# Redesigning a minibinder for an acyl carrier protein

The starting design was a helical minibinder of 75 residues that could not be placed reliably on its target, an acyl carrier protein from Acidobacteriota. All structures and outcomes here were computed, not measured.

Target sequence: MNVAEKIIEIIVREQHIEPGKVTLDSTFAELGIDSLDGVNILFALEEEFKIDIPDSVAQNMKTIRQVVDSLTRVLEGKDISDLVELAKGGAPAANT

Starting binder: SNPEVERYIKELKSYIELLRELKAEGTEEAKKKIKKLIKFILDLMKEIEEKPEVAENPELQELFKEVEELIKSLQ

Modelled complex:
């Protein structure tokens, strides 16, 4: 099962959504996923993949595509600095 | 009866409840989740403050105070 399929499976499981209703183009709003649901999905993803998703990256996760793209980059060890800069609104969190 | 205000109230109450649960848990995993949750809460509060007609709602104002006290207690 690829990363995108696994991410969708986790979201479907956590939110009790019919599996066929979720696509990469789905937004959290369309699926009835509010901000707290998004936080719980983040926590579930971190546990499943045994990773720590940077807060700045997590704040940009508003659609299924964004979750898949961001998490795939983190898992493959790719540069995520553009996601971090987009999410920053104040002091950098890069040190810790 | 404003649906947007009611949605924000529900979201803040849910965040407060989760924050209290994580505080009570007290594990290192819970502390990591608290740090992320606080950032999401502050972002939501900033969004609400950008809408003066929404932000003036008395129940939201009380929830803002509750959030601020809870975050301070975690410092």
């Amino acid at each position: 099962m690829n990363v995108a399929e696994k991410i969708i499976e986790i979201i479907v499981r956590e939110q009790h959504i019919e599996p066929g209703k979720v696509t990469l183009d789905s937004t959290f709003a369309e699926l009835g996923i509010d901000s707290l649901d998004g936080v719980n999905i983040l926590f579930a993803l971190e546990e499943e993949f045994k990773i720590d998703i940077p807060d700045s990256v997590a704040q940009n996760m508003k659609t299924i595509r964004q979750v898949v793209d961001s998490l795939t980059r983190v898992l493959e060890g790719k540069d995520i600095s553009d996601l971090v800069e987009l999410a920053k609104g104040g002091a950098p969190a890069a040190n810790t | 009866s404003n649906p947007e205000v009611e949605r924000y109230i529900k979201e803040l109450k849910s965040y407060i409840e989760l924050l209290r649960e994580l505080k009570a848990e007290g594990t290192e995993e819970a502390k990591k989740k608290i740090k992320k949750l606080i950032k999401f809460i502050l972002d939501l509060m900033k969004e609400i403050e950008e809408k003066p007609e929404v932000a003036e709602n008395p129940e939201l104002q009380e929830l803002f105070k509750e959030v601020e006290e809870l975050i301070k207690s975690l410092q």

Each design was built on the current lead, initially this starting binder, and compared with it. Changes always refer to binder residues.

## Design 1: E11T/K33R/L37A

With E11T/K33R/L37A, predicted binding deteriorated. Helix 1 lost an acid, while helix 2 exchanged lysine for arginine and had a leucine trimmed. Neither binder had a dependable pose, so contacts could not explain the loss.

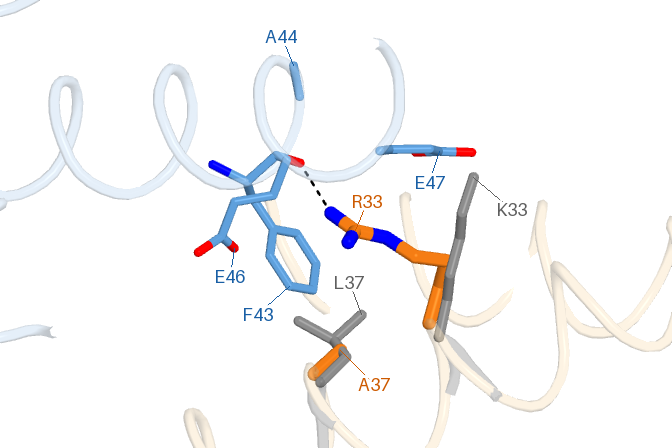
K33R/L37A near target F43, E46 and E47, with the old binder overlaid on the new pose, old side chains gray, new ones orange and target residues blue. In every panel, a dashed line is a polar contact in that particular model; the text follows the consensus of the predictions, so the two can differ.

## Design 2: F40Y

The F40Y binder was expected to bind less avidly than the current lead. Its placement was uncertain, but the change added only a hydroxyl to a helix 2 ring, suggesting that extra polarity or length was unwelcome there.

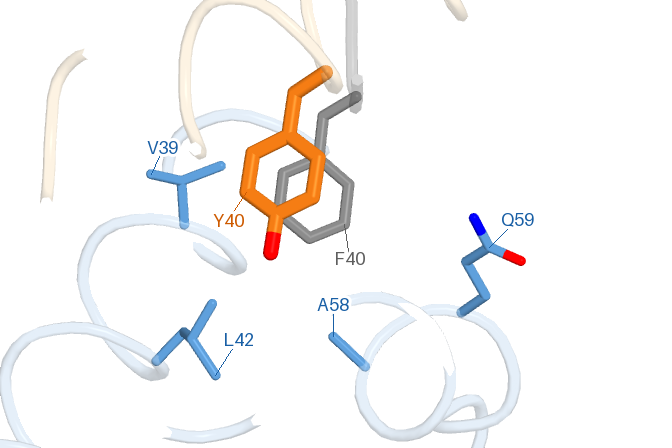
F40Y with target V39, L42, A58 and Q59.

## Design 3: K33R

For K33R, the computed difference in binding was negligible. Arginine kept the positive charge and offered more hydrogen-bond donors, but alone it did not settle the binder onto a site. It was not kept.

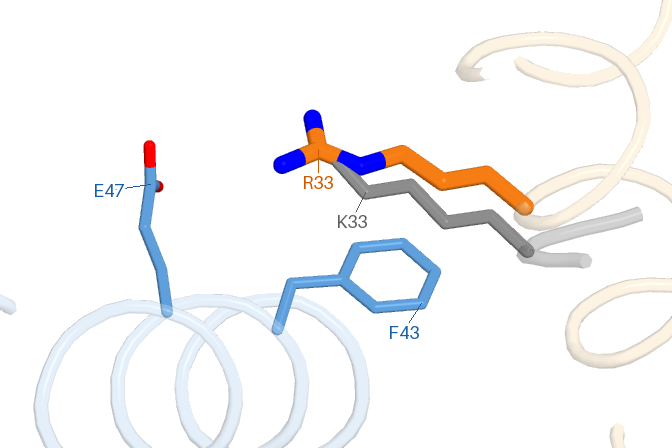
K33R with target F43 and E47.

## Design 4: E11D/K36E/L37V

Modelled with the target, E11D/K36E/L37V seemed a weaker binder. Two side chains became shorter, and the charge at binder position 36 was reversed. The docking remained unresolved, and no single change could be blamed.

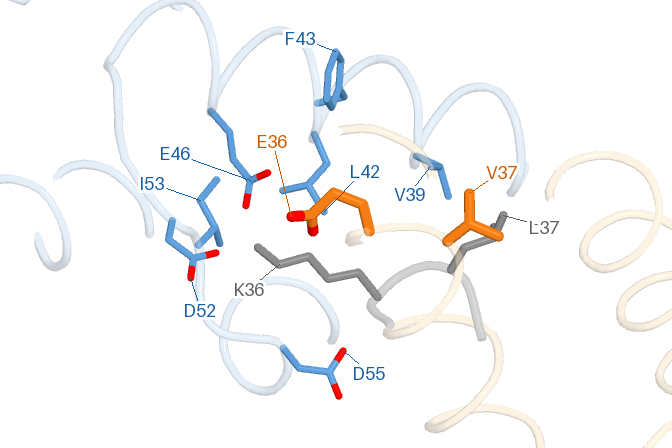
K36E/L37V with target V39, F43, E46, D52 and D55.

## Design 5: K33Y/K36G

K33Y/K36G made the binder a looser predicted partner. Helix 2 lost two positive charges and gained a glycine, which tends to destabilize helices. Either might have mattered, but there was no trustworthy pose to check.

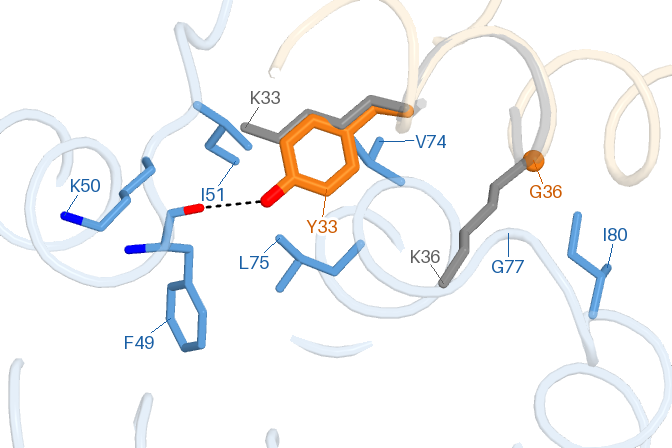
K33Y/K36G near target F49, K50, I51 and L75, with the old binder overlaid on the new pose.

## Design 6: K39G

After K39G, the predicted hold on the target was about the same. This helix 2 lysine appeared dispensable in a binder that still lacked a defined site. The current lead stayed.

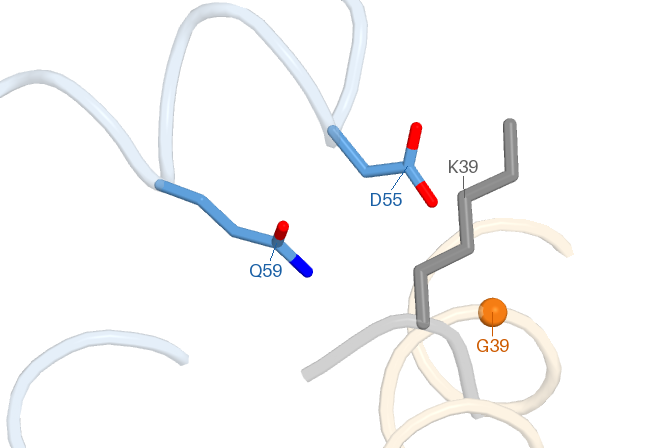
K39G with target D55 and Q59.

## Design 7: S14M/K33F

Relative to the current lead, S14M/K33F worsened computed binding. Each of the two helices received a large hydrophobic side chain, but no credible interface emerged to account for the result.

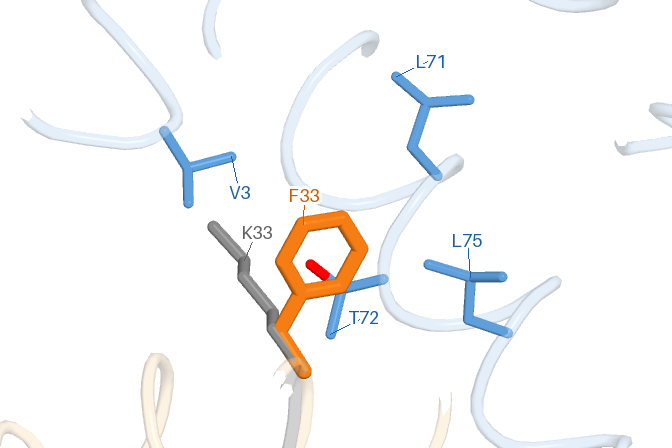
K33F near target V3, L71, T72 and L75, with the old binder overlaid on the new pose.

## Design 8: E11K/L18K/L37K

The E11K/L18K/L37K binder was predicted to bind less avidly. It gained considerable positive charge at the expense of two leucines. Lost hydrophobic packing was a possible cause, though the uncertain pose offered no evidence.

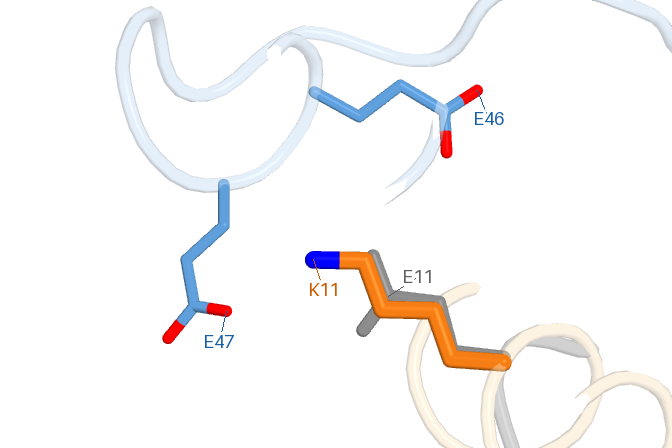
E11K near target E46 and E47, with the old binder overlaid on the new pose.

## Design 9: K39N

K39N registered essentially no change in predicted binding. This model could be placed, and binder N39 hydrogen-bonded to target D55, a natural pairing of amide and carboxylate. The contact brought no evident advantage, and the change was dropped.

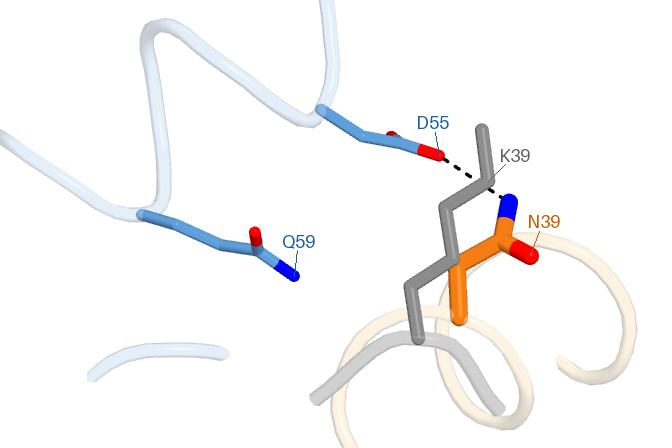
K39N with target D55 and Q59.

## Design 10: Y15N/K33R/L37D

The modelled Y15N/K33R/L37D variant appeared to bind more weakly. Alongside the arginine, small polar side chains replaced an aromatic ring and a leucine. No reliable contacts were available to explain the decline.

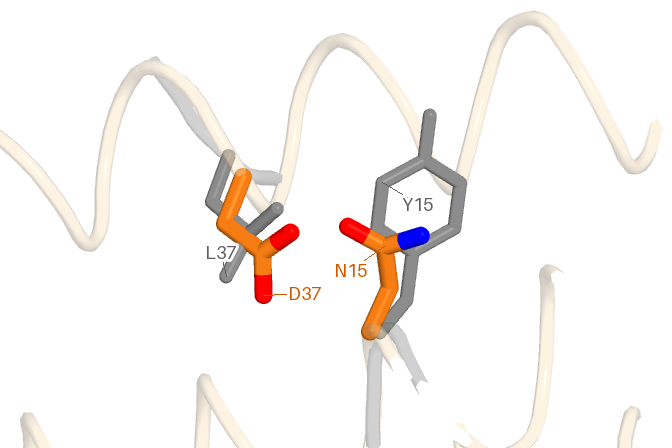
Y15N/L37D, with the old binder overlaid on the new pose and no target residue near enough to draw.

## Design 11: K36L

Introducing K36L gave the target a looser partner in the prediction. The pose stayed ambiguous, but this isolated change suggested that leucine was a poor substitute for the flexible, charged lysine. The starting binder remained the current lead.

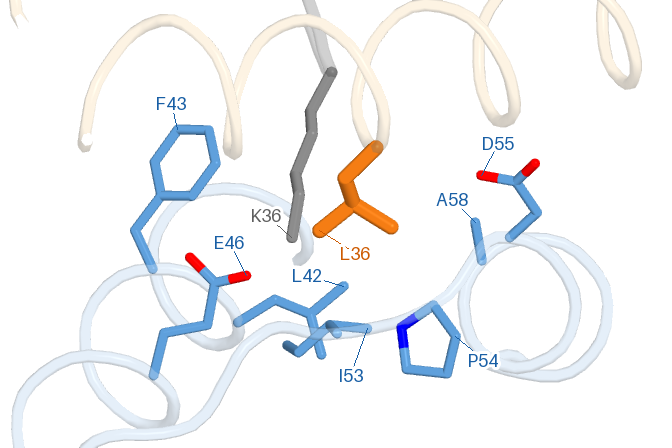
K36L with target L42, F43, E46, P54 and D55.

## Design 12: S14G/E29K/K33R

With S14G/E29K/K33R, the computed hold on the target tightened, and this became the current lead. The binder now had a defined pose. On helix 2, K29 and R33 both formed salt bridges with target E47, and R33 also lay against target F43 and hydrogen-bonded to its backbone. On helix 1, G14 only grazed target L36.

Replacing an acid with a base plausibly suited this acidic stretch of target helix. Since K33R alone had been neutral, the gain apparently needed at least one of the other changes.

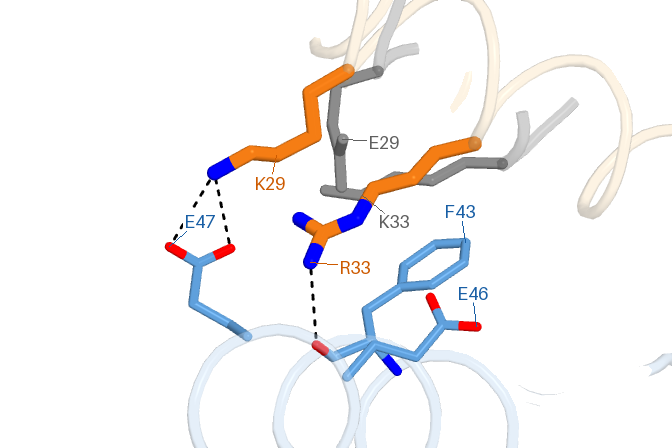
E29K/K33R with target F43, E46 and E47.

## Design 13: L18H/K36T/K39A

For L18H/K36T/K39A, predicted binding persisted roughly unchanged, and the current lead stayed. Binder K36 had formed salt bridges with target E46 and D52 and a hydrogen bond to the target I53 backbone. Threonine instead packed against target F43 and D55, hydrogen-bonding to the latter. Binder A39 gave up the lysine's salt bridge to target D55 but still touched it, and made a backbone hydrogen bond to target Q59.

Binder H18 rested on target F43, which the leucine had only brushed. Binder L37 also reached that ring, and binder F40 met target Q59. The new contacts may have offset the lost charge pairs.

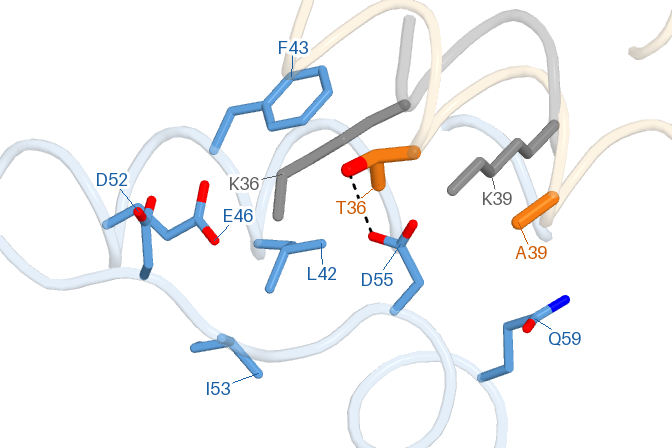
K36T/K39A with target F43, E46, D52, D55 and Q59.

## Design 14: K32R/L37A

The K32R/L37A binder was expected to bind more avidly, and both changes were carried forward. Yet both positions loosened their own contacts: binder R32 scarcely reached target D52, the lysine's salt-bridge partner, and binder A37 only skimmed target V39, where leucine had packed.

Elsewhere, binder Y15 gained packing against target S35, binder L18 settled on target F43, and binder K36 formed a salt bridge with target D55. The smaller alanine may have let the helices reseat, although neither change was tested alone.

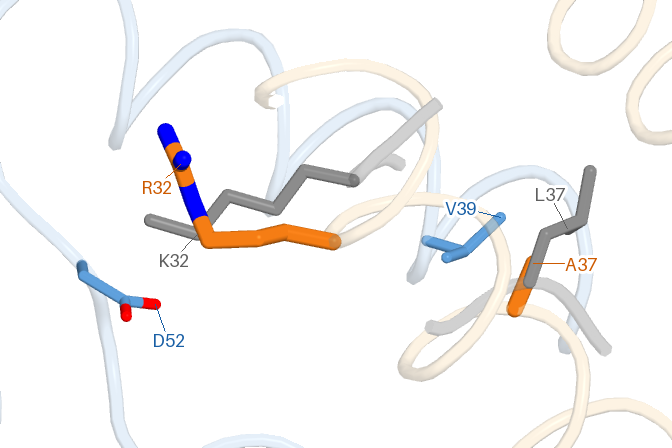
K32R/L37A with target V39 and D52.

## Design 15: Y15H

Y15H produced an increase in computed binding and joined the current lead. The helix 1 tyrosine had packed against target S35, L36 and V39, hydrogen-bonding to both the side chain and backbone of S35. Histidine kept the side-chain bond, moved the backbone bond to target L36 and no longer packed against V39.

Binder F40 gained contact with target G38, while binder K36 left target F43. A compact polar ring seemed to fit better at the start of this target helix.

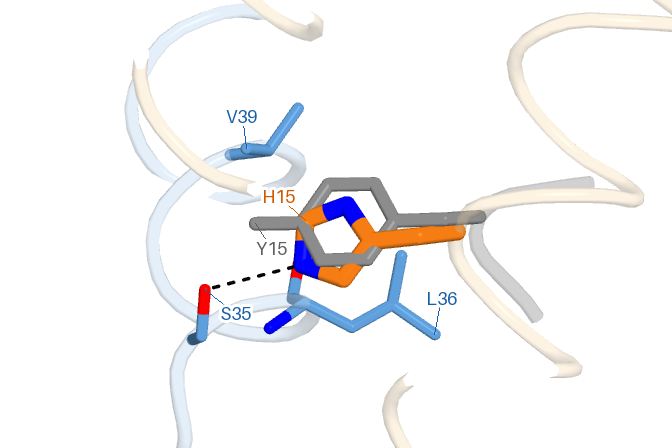
Y15H with target S35, L36 and V39.

## Design 16: K39I

In the modelled complex, K39I appeared a stronger binder, and it became the current lead. The lysine had been lying against target D55 and Q59 without a salt bridge. Isoleucine kept both contacts and added target A58. Binder F40 gained packing with target M61 and a backbone hydrogen bond to target S35, and binder R32 paired with target D52, though binder K36 lost its packing against target E46.

Branched hydrophobic bulk probably suited the small nonpolar patch at target A58. Glycine, asparagine and alanine lacked that bulk, but had been tried in earlier backgrounds.

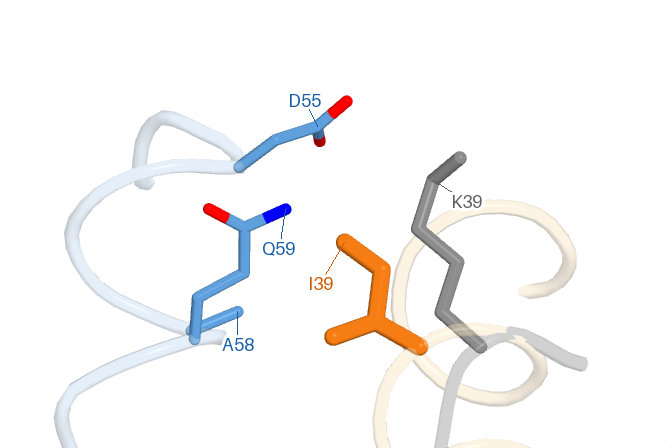
K39I with target D55, A58 and Q59.

## Design 17: R33I

R33I made the binder a far looser predicted partner and was discarded. Isoleucine still touched target F43, but lost the arginine's hydrogen bond to that backbone and its salt bridges with target E46 and E47. Binder L18 and L22 also came off target F43, and binder F40 left target A58.

A new salt bridge from binder R32 to target E46 and packing of binder A37 against target V39 did not compensate. The site seemed to need arginine's reach and polar tip as well as its hydrocarbon stem.

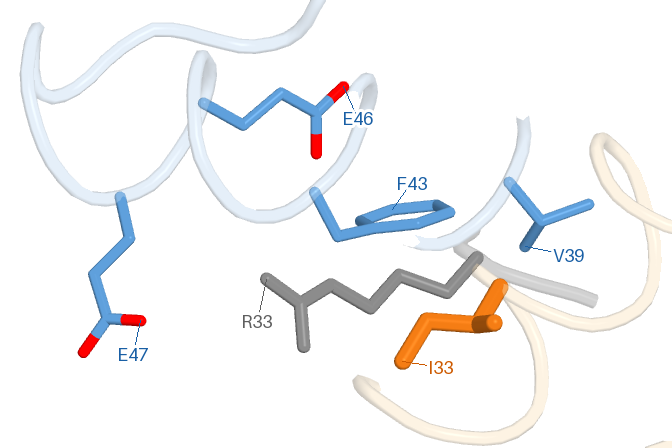
R33I with target V39, F43, E46 and E47.

## Design 18: I39H/D43E

After I39H/D43E, the predicted hold was looser, and the current lead stayed. Binder H39 gained a hydrogen bond to target Q59 but lost contact with target A58. Binder E43 made only glancing contact with target K62, where aspartate had formed a salt bridge. Binder F40 also lost target A58 and M61. Poorer packing, the broken charge pair or both could have been responsible.

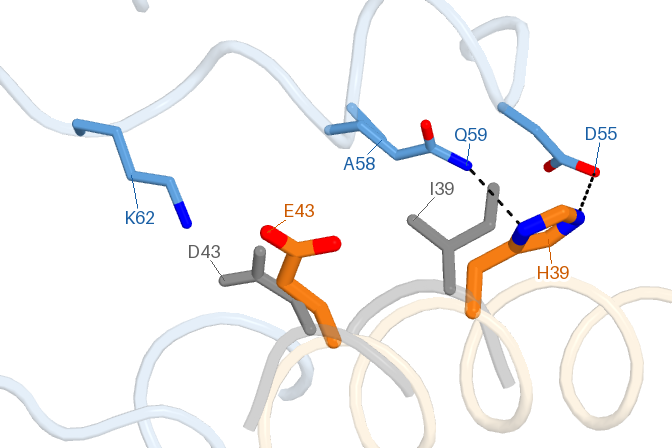
I39H/D43E with target D55, A58, Q59 and K62.

## The final design

Design 16 was the best overall, carrying S14G/Y15H/E29K/K32R/K33R/L37A/K39I. Its interface was confidently modelled, and its predicted binding was far better than the starting binder's.

Final binder: SNPEVERYIKELKGHIELLRELKAEGTEKAKRRIKKAIIFILDLMKEIEEKPEVAENPELQELFKEVEELIKSLQ

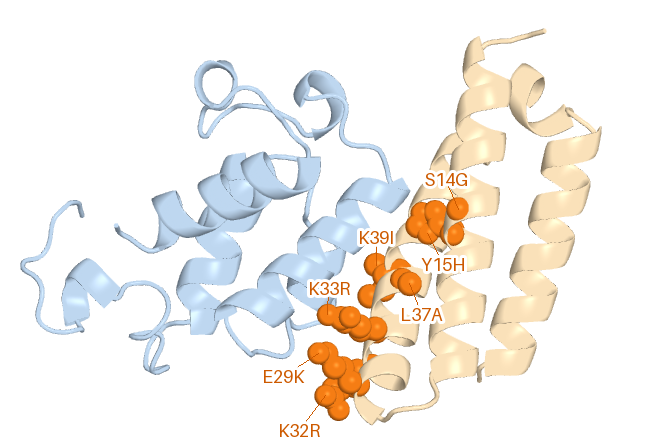
The whole final complex, with the target pale blue, the binder pale orange and side chains that differ from the start as orange spheres.

## What this target wants from a binder

The predictions favored a hydrophobic center edged by matched charges. Binder F40 covered target G38, V39, L42, A58 and M61, binder L18 and L22 met target F43, and a branched hydrophobe at binder position 39 reached target A58. A small polar ring at binder position 15 suited target S35 and L36.

Along helix 2, the favored basic residues K29, R32, R33 and K36 faced target E46, E47, D52 and D55, while binder D43 paired with target K62. Arginine at binder position 33 had the strongest support, although it was insufficient alone.

The predictions disfavored hydrophobic replacements at binder positions 33 and 36, tyrosine at 40, and histidine at 39 combined with glutamate at 43.